Mutating a minibinder against a DUF411 domain-containing protein

A histidine sits in a loop of the target, a bacterial DUF411 domain-containing protein, offering a polar ring amid sulfur-bearing cysteines and methionines. An 88-residue minibinder faces this surface with its first and fourth helices. Nothing here was measured: both the structures and the effects of the mutations are computed predictions.

Target sequence: MKPISRRQFAIGAALLPLVSGTGLAQTALPKMTVSKDPSCGCCGAWVTYLQDDGFVVETIEAVDMERVKAALGVPQPLWSCHTAEIGGYVIEGHVPAPIIRRLLRERPAFTGLAVAGMPMSAPGMDVPGARDTYEVAAFKGATQQPYARFQGRREIAG

Starting binder: DRYFYFDFNDEARRYFFRFFEALFPDEFRYFYRRFYGDEDFPREMYRYLSRRDRRQLRRYFRRQGGEFDWYFRHRYGVRFRFDFFFDD

Predicted structure:
Amino acid sequence: MKPISRRQFAIGAALLPLVSGTGLAQTALPKMTVSKDPSCGCCGAWVTYLQDDGFVVETIEAVDMERVKAALGVPQPLWSCHTAEIGGYVIEGHVPAPIIRRLLRERPAFTGLAVAGMPMSAPGMDVPGARDTYEVAAFKGATQQPYARFQGRREIAG
Amino acid sequence: DRYFYFDFNDEARRYFFRFFEALFPDEFRYFYRRFYGDEDFPREMYRYLSRRDRRQLRRYFRRQGGEFDWYFRHRYGVRFRFDFFFDD
């Protein structure tokens, strides 16, 4: 009997720490849950945009979006058509993927980010020819402050 | 139900004018100058668009119309029904 498998098993066990630690903890963004009105359908263009950027998104249709926004602490001036949750943060409206990724990386001490209304150049709106700039606001309670500025999908200086 | 027409508040109308200006700037510039913000301007401009451009606009709102209707209802108090304008 020549059980080469025992020596190979021992070598494989020595390599196990290299496999167990490095890839899995870093590969996945937290799952995003998006609440939207049933009339908007299950796949908004913003959700598709985020999925194309590598987010895992679950959509939930909410009967009363105003109640959802209030419960999640979104200040009324920042309200938009949909509200999402990811990694313990609230994301209100057409927020660009790069700034969500920065939020999750840096984890600043606020409740969430918002793009108020429906800016025509924002991701998911994508009105052809739109050149409007828009603010991404950070909020905590009733307090809000500028966090970033965008034109379309591109962050711009201040 | 109040459909998208000129007769909801000025914010909703201005939003829709900016929308048409972004999507069809040459047609918008021509019609806005000639009609001077006539309340039925969006319908008149739509009637003037080519068949290809009207198809593009219908495709856009087929995907996005529900989001617009929700926003218009909650922000402006009016319904947005794109297909009502453009069924003919």

At the start, the binder's fourth helix presents Glu67 to that histidine, target His94, while its first helix lies against target Met120, Val127, Pro128 and Ala130. Each round mutates the best design so far, the incumbent, and is judged against it.

Round 1 flags Glu67Asp, in the fourth helix, for a large predicted loss of affinity. The binder's glutamate hydrogen-bonds to target His94 and rests against target Cys81, whereas the variant cannot be placed reliably on the target. Aspartate keeps the charge but is a methylene shorter, which suggests that reach matters. The starting design remains the incumbent.

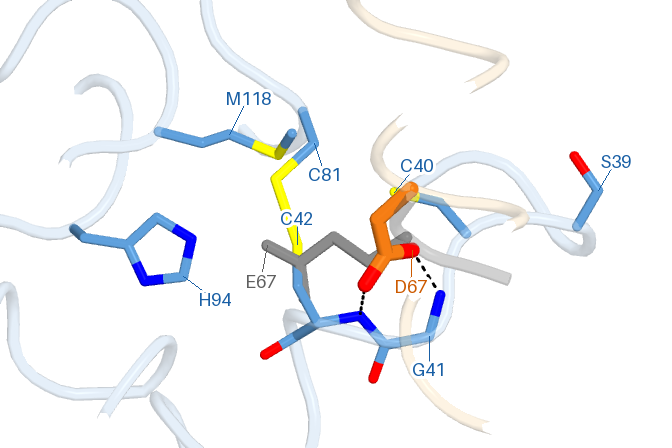
Binder Glu67Asp, with the old side chain gray, the new one orange, and target residues including Cys81, His94 and Met118 blue. The close-ups each come from a single predicted structure, whose polar contacts are dashed; the discussion ignores those that don't recur across predictions.

My read on Trp70Met, in round 2, is a predicted loss of affinity. This fourth-helix tryptophan hydrogen-bonds to target Asp37 and spreads across Met65, Lys69, Ser80 and Cys81. Methionine reaches only target Asp37, Cys40 and Cys81. Binder Arg73 gains a salt bridge to target Asp37, but binder His74 leaves target Glu66. A flexible chain seems a poor substitute for the broad ring and its NH donor, and tryptophan stays.

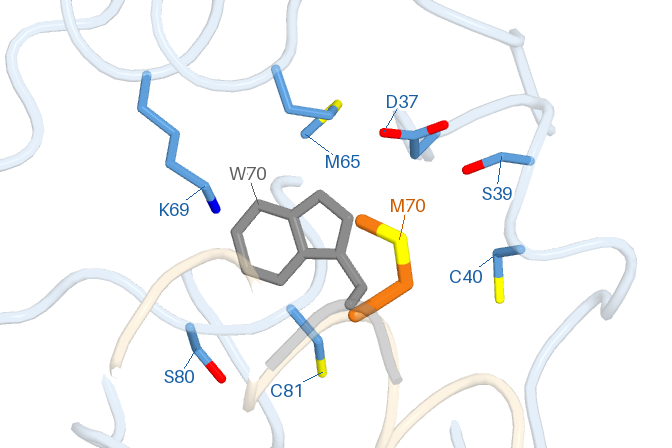
Binder Trp70Met beside target Asp37, Cys40, Met65, Lys69, Ser80 and Cys81.

In round 3, the modelled outcome of Gln64Arg is a more stable complex. Glutamine, also on the fourth helix, hydrogen-bonds to the backbone of target Gly124. Arginine keeps that bond, extends to the backbone of target Met125 and forms a salt bridge with Asp126, while binder Tyr60 settles against target Met125. The long, positive side chain plausibly suits a loop offering both carbonyls and an acid. This variant becomes the incumbent.

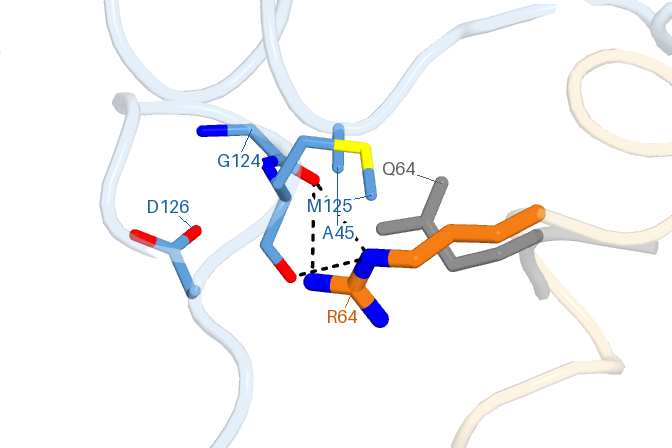
Binder Gln64Arg beside target Gly124, Met125 and Asp126.

Round 4 applies Glu67Asp to the new incumbent, and is predicted to leave it binding less tightly. Glutamate here touches target Cys81, His94 and Met118. Aspartate sits instead among target Cys40, Cys42 and Cys81, trading the His94 hydrogen bond for one to the Cys42 backbone. Binder Trp70 also picks up target Met65, but the new contacts apparently do not compensate. The mutation is dropped.

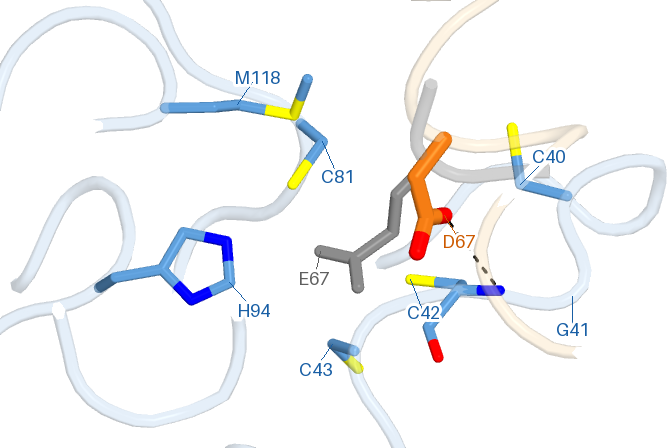
Binder Glu67Asp among target Cys40, Cys42, Cys81, His94 and Met118.

Round 5 modifies the binder through Tyr60Ile, and its computed affinity falls steeply. From the fourth helix, tyrosine hydrogen-bonds to the backbone of target Met125 and lies against Met125 and Val127. The variant has no dependable bound arrangement to inspect, but isoleucine lacks both the hydroxyl and the ring's reach, and either could matter. Tyrosine is kept.

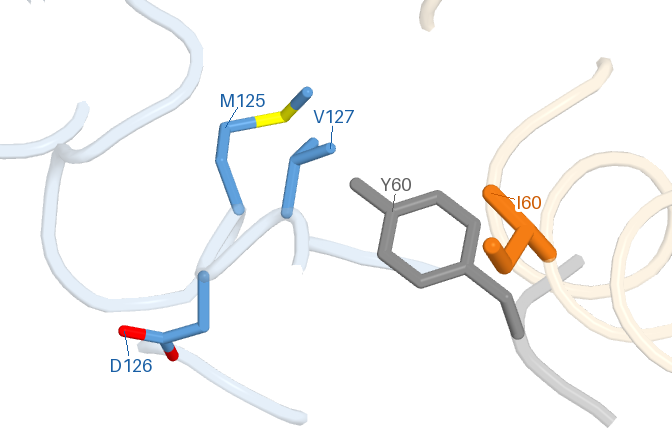
Binder Tyr60Ile beside target Met125, Asp126 and Val127.

Predicted affinity following Arg18Trp, in round 6, turns out lower. The first-helix arginine lies along target Met120, which tryptophan only grazes, although binder Leu23 gains contact with target Val127. A flexible chain may follow the methionine better than a rigid ring can, so a larger side chain need not make more contact. The incumbent stands.

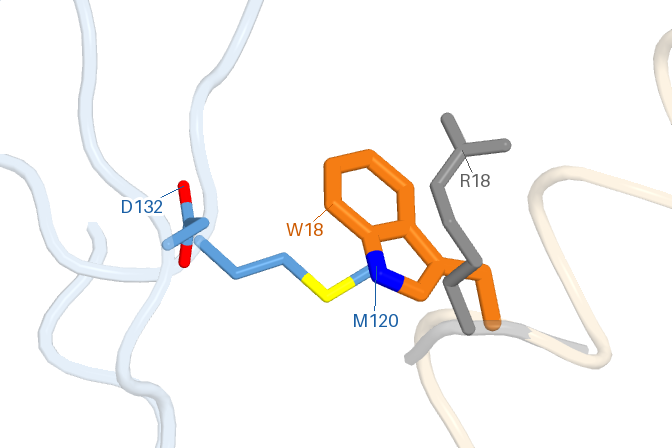
Binder Arg18Trp with target Met120 and Asp132.

Round 7 flags Arg63Ser as making little difference to predicted affinity. This fourth-helix arginine touches target Ala45 and hydrogen-bonds to Thr48, while serine makes no lasting contact. A visible hydrogen bond can be worth little, perhaps because water satisfies the same groups about as well. Arginine stays.

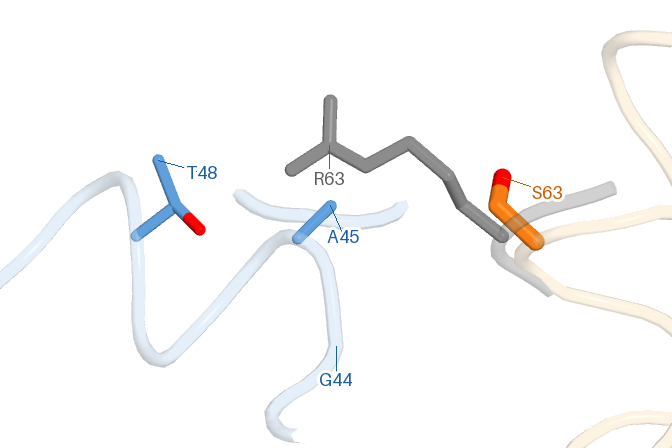
Binder Arg63Ser beside target Gly44, Ala45 and Thr48.

For round 8, I read Phe19His as a large loss in expected affinity. The first-helix phenylalanine nestles against target Met120 and Val127, and with histidine no trustworthy binding mode emerges. The likely difficulty is that a smaller, polar ring must shed water to sit against nonpolar side chains. The mutation is discarded.

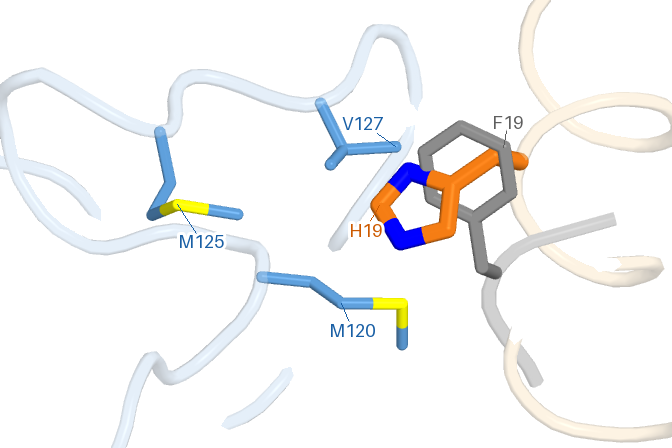
Binder Phe19His with target Met120, Met125 and Val127.

The computed outcome of Arg64Pro, in round 9, is a far less stable complex. Arginine engages the backbone of target Gly124 and Met125 and the charge of Asp126, while the variant's placement is uncertain. Proline can supply neither interaction and also tends to disrupt helices, and this round cannot separate those effects. Arginine is retained.

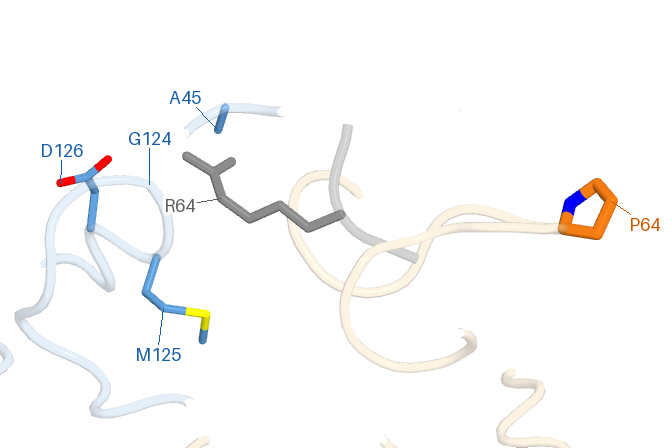
Binder Arg64Pro, laid onto the earlier design's pose, beside target Gly124, Met125 and Asp126.

Round 10 combines Phe19Met, Glu67Arg and Trp70Arg, which are predicted to leave the binder holding on much less tightly. The original residues meet target Met120 and Val127, His94, and the patch around Asp37 and Cys81, respectively. No convincing complex emerges for the variant. Removing aromatic rings and reversing the charge beside the histidine could each hurt, but the blame cannot be divided. None is carried forward.

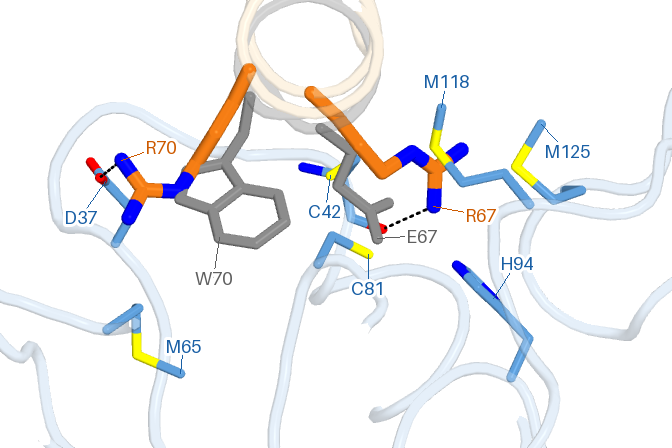
Binder Glu67Arg and Trp70Arg with target Asp37, Cys81, His94 and Met118.

Round 11 alters the first helix through Leu23Phe, and modelled affinity rises. Leucine touches target Pro128, whereas phenylalanine covers both Val127 and Pro128. Aromatic faces often sit well against proline, and the wider ring probably buries more of this nonpolar stretch. The variant takes over as incumbent.

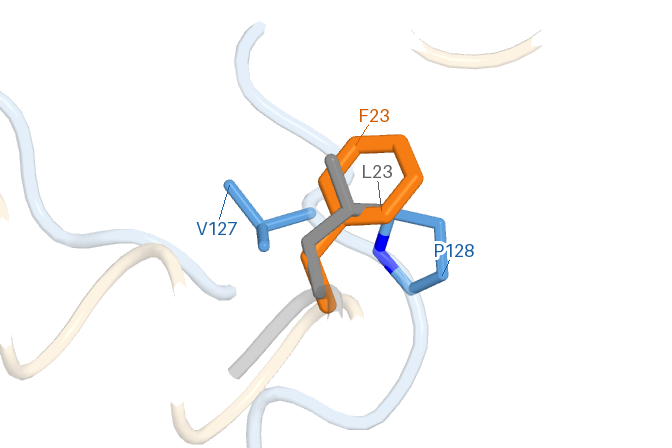
Binder Leu23Phe beside target Val127 and Pro128.

In round 12, predicted affinity following Glu67Asp on this incumbent comes out lower. Glutamate contacts target Cys42, Cys81, His94 and Met118, but aspartate keeps only Cys81 and gives up the His94 hydrogen bond. Binder Tyr15 and Phe72 also lose their packing against target Met118, and binder Trp70 exchanges target Trp79 for Met65. The shorter acid has now fared worse in three backgrounds, strengthening the inference that charge without reach is insufficient. Glutamate stays.

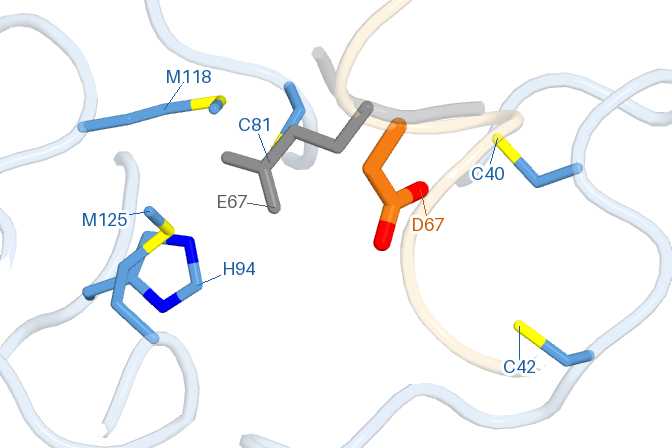
Binder Glu67Asp with target Cys42, Cys81, His94 and Met118.

Round 13 flags Glu11Gly, Phe16Met and Pro42Phe, made together, for a predicted affinity gain. Binder positions 11 and 16 lie in the first helix and position 42 in the third, and none touches the target consistently before or after. The contacts therefore do not explain the result. An effect on the binder's own fold is possible, but no single mutation can be credited. All three pass into the incumbent.

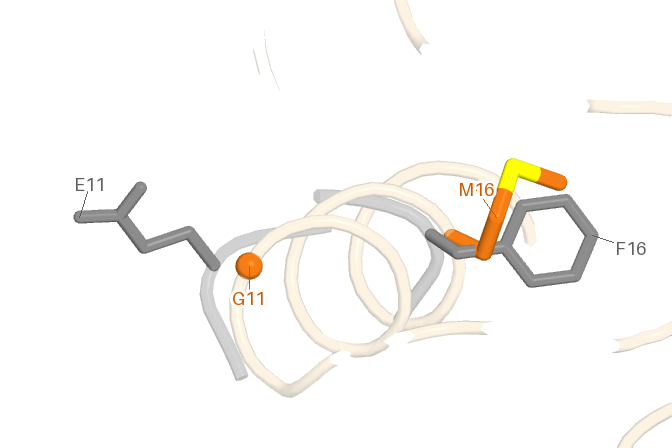
Binder Glu11Gly and Phe16Met, with no target residue close enough to draw.

My read on Tyr5Phe, in round 14, is no real difference in predicted affinity. Neither ring at this binder loop position makes steady contact with the target, so the hydroxyl presumably has no job at the interface. The incumbent is unchanged.

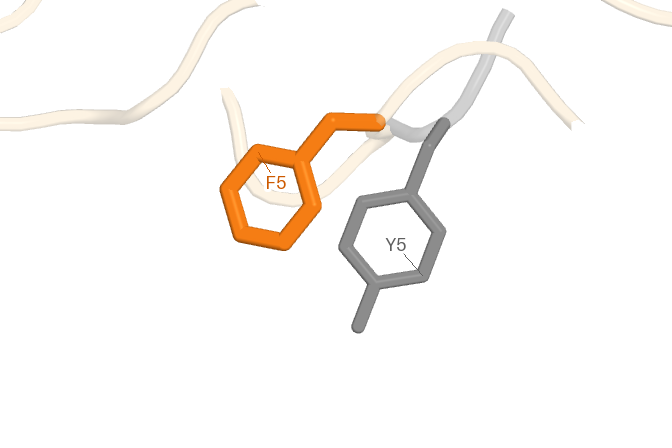
Binder Tyr5Phe, with no target residue near enough to show.

In round 15, the modelled outcome of Phe86Leu is a complex about as stable as before. This binder loop residue has no persistent target contact in either form, which may be why trading its ring for a smaller nonpolar group matters little. Phenylalanine is kept.

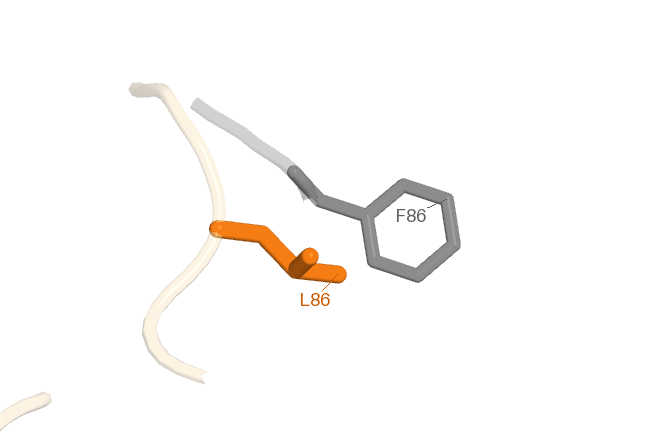
Binder Phe86Leu, with no target residue within drawing range.

The best design overall is the incumbent from round 13, carrying Glu11Gly, Phe16Met, Leu23Phe, Pro42Phe and Gln64Arg. It is predicted to bind far better than the starting design, and its interface is modelled with confidence.

Final binder: DRYFYFDFNDGARRYMFRFFEAFFPDEFRYFYRRFYGDEDFFREMYRYLSRRDRRQLRRYFRRRGGEFDWYFRHRYGVRFRFDFFFDD

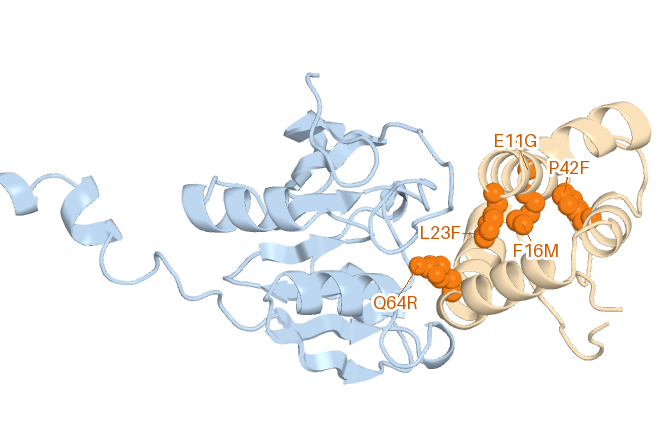
The whole final complex, with the target pale blue, the binder pale orange and the side chains that differ from the start as orange spheres.

Against this target, the predictions favor a fourth helix that combines broad rings with polar groups of sufficient reach. That means binder Glu67 meeting target His94, binder Arg64 engaging the target loop from Gly124 to Asp126, binder Tyr60 bonding to the backbone of target Met125, and binder Trp70 covering target Asp37 and Cys81. On the first helix, they favor phenylalanine at positions 19 and 23, over target Met120, Val127 and Pro128, and arginine rather than tryptophan at 18. Binder Tyr15, Phe68 and Tyr71 surround target Met118 but were never varied, while positions 5, 63 and 86 each tolerate the substitution tried.

The predictions argue against shortening the acid at binder position 67, putting proline at 64, placing a polar ring at 19, or swapping the ring at 60 or 70 for a smaller nonpolar chain. What they reward is aromatic cover for the target's nonpolar loops, together with side chains long enough to reach its histidine, its aspartates and its exposed backbone.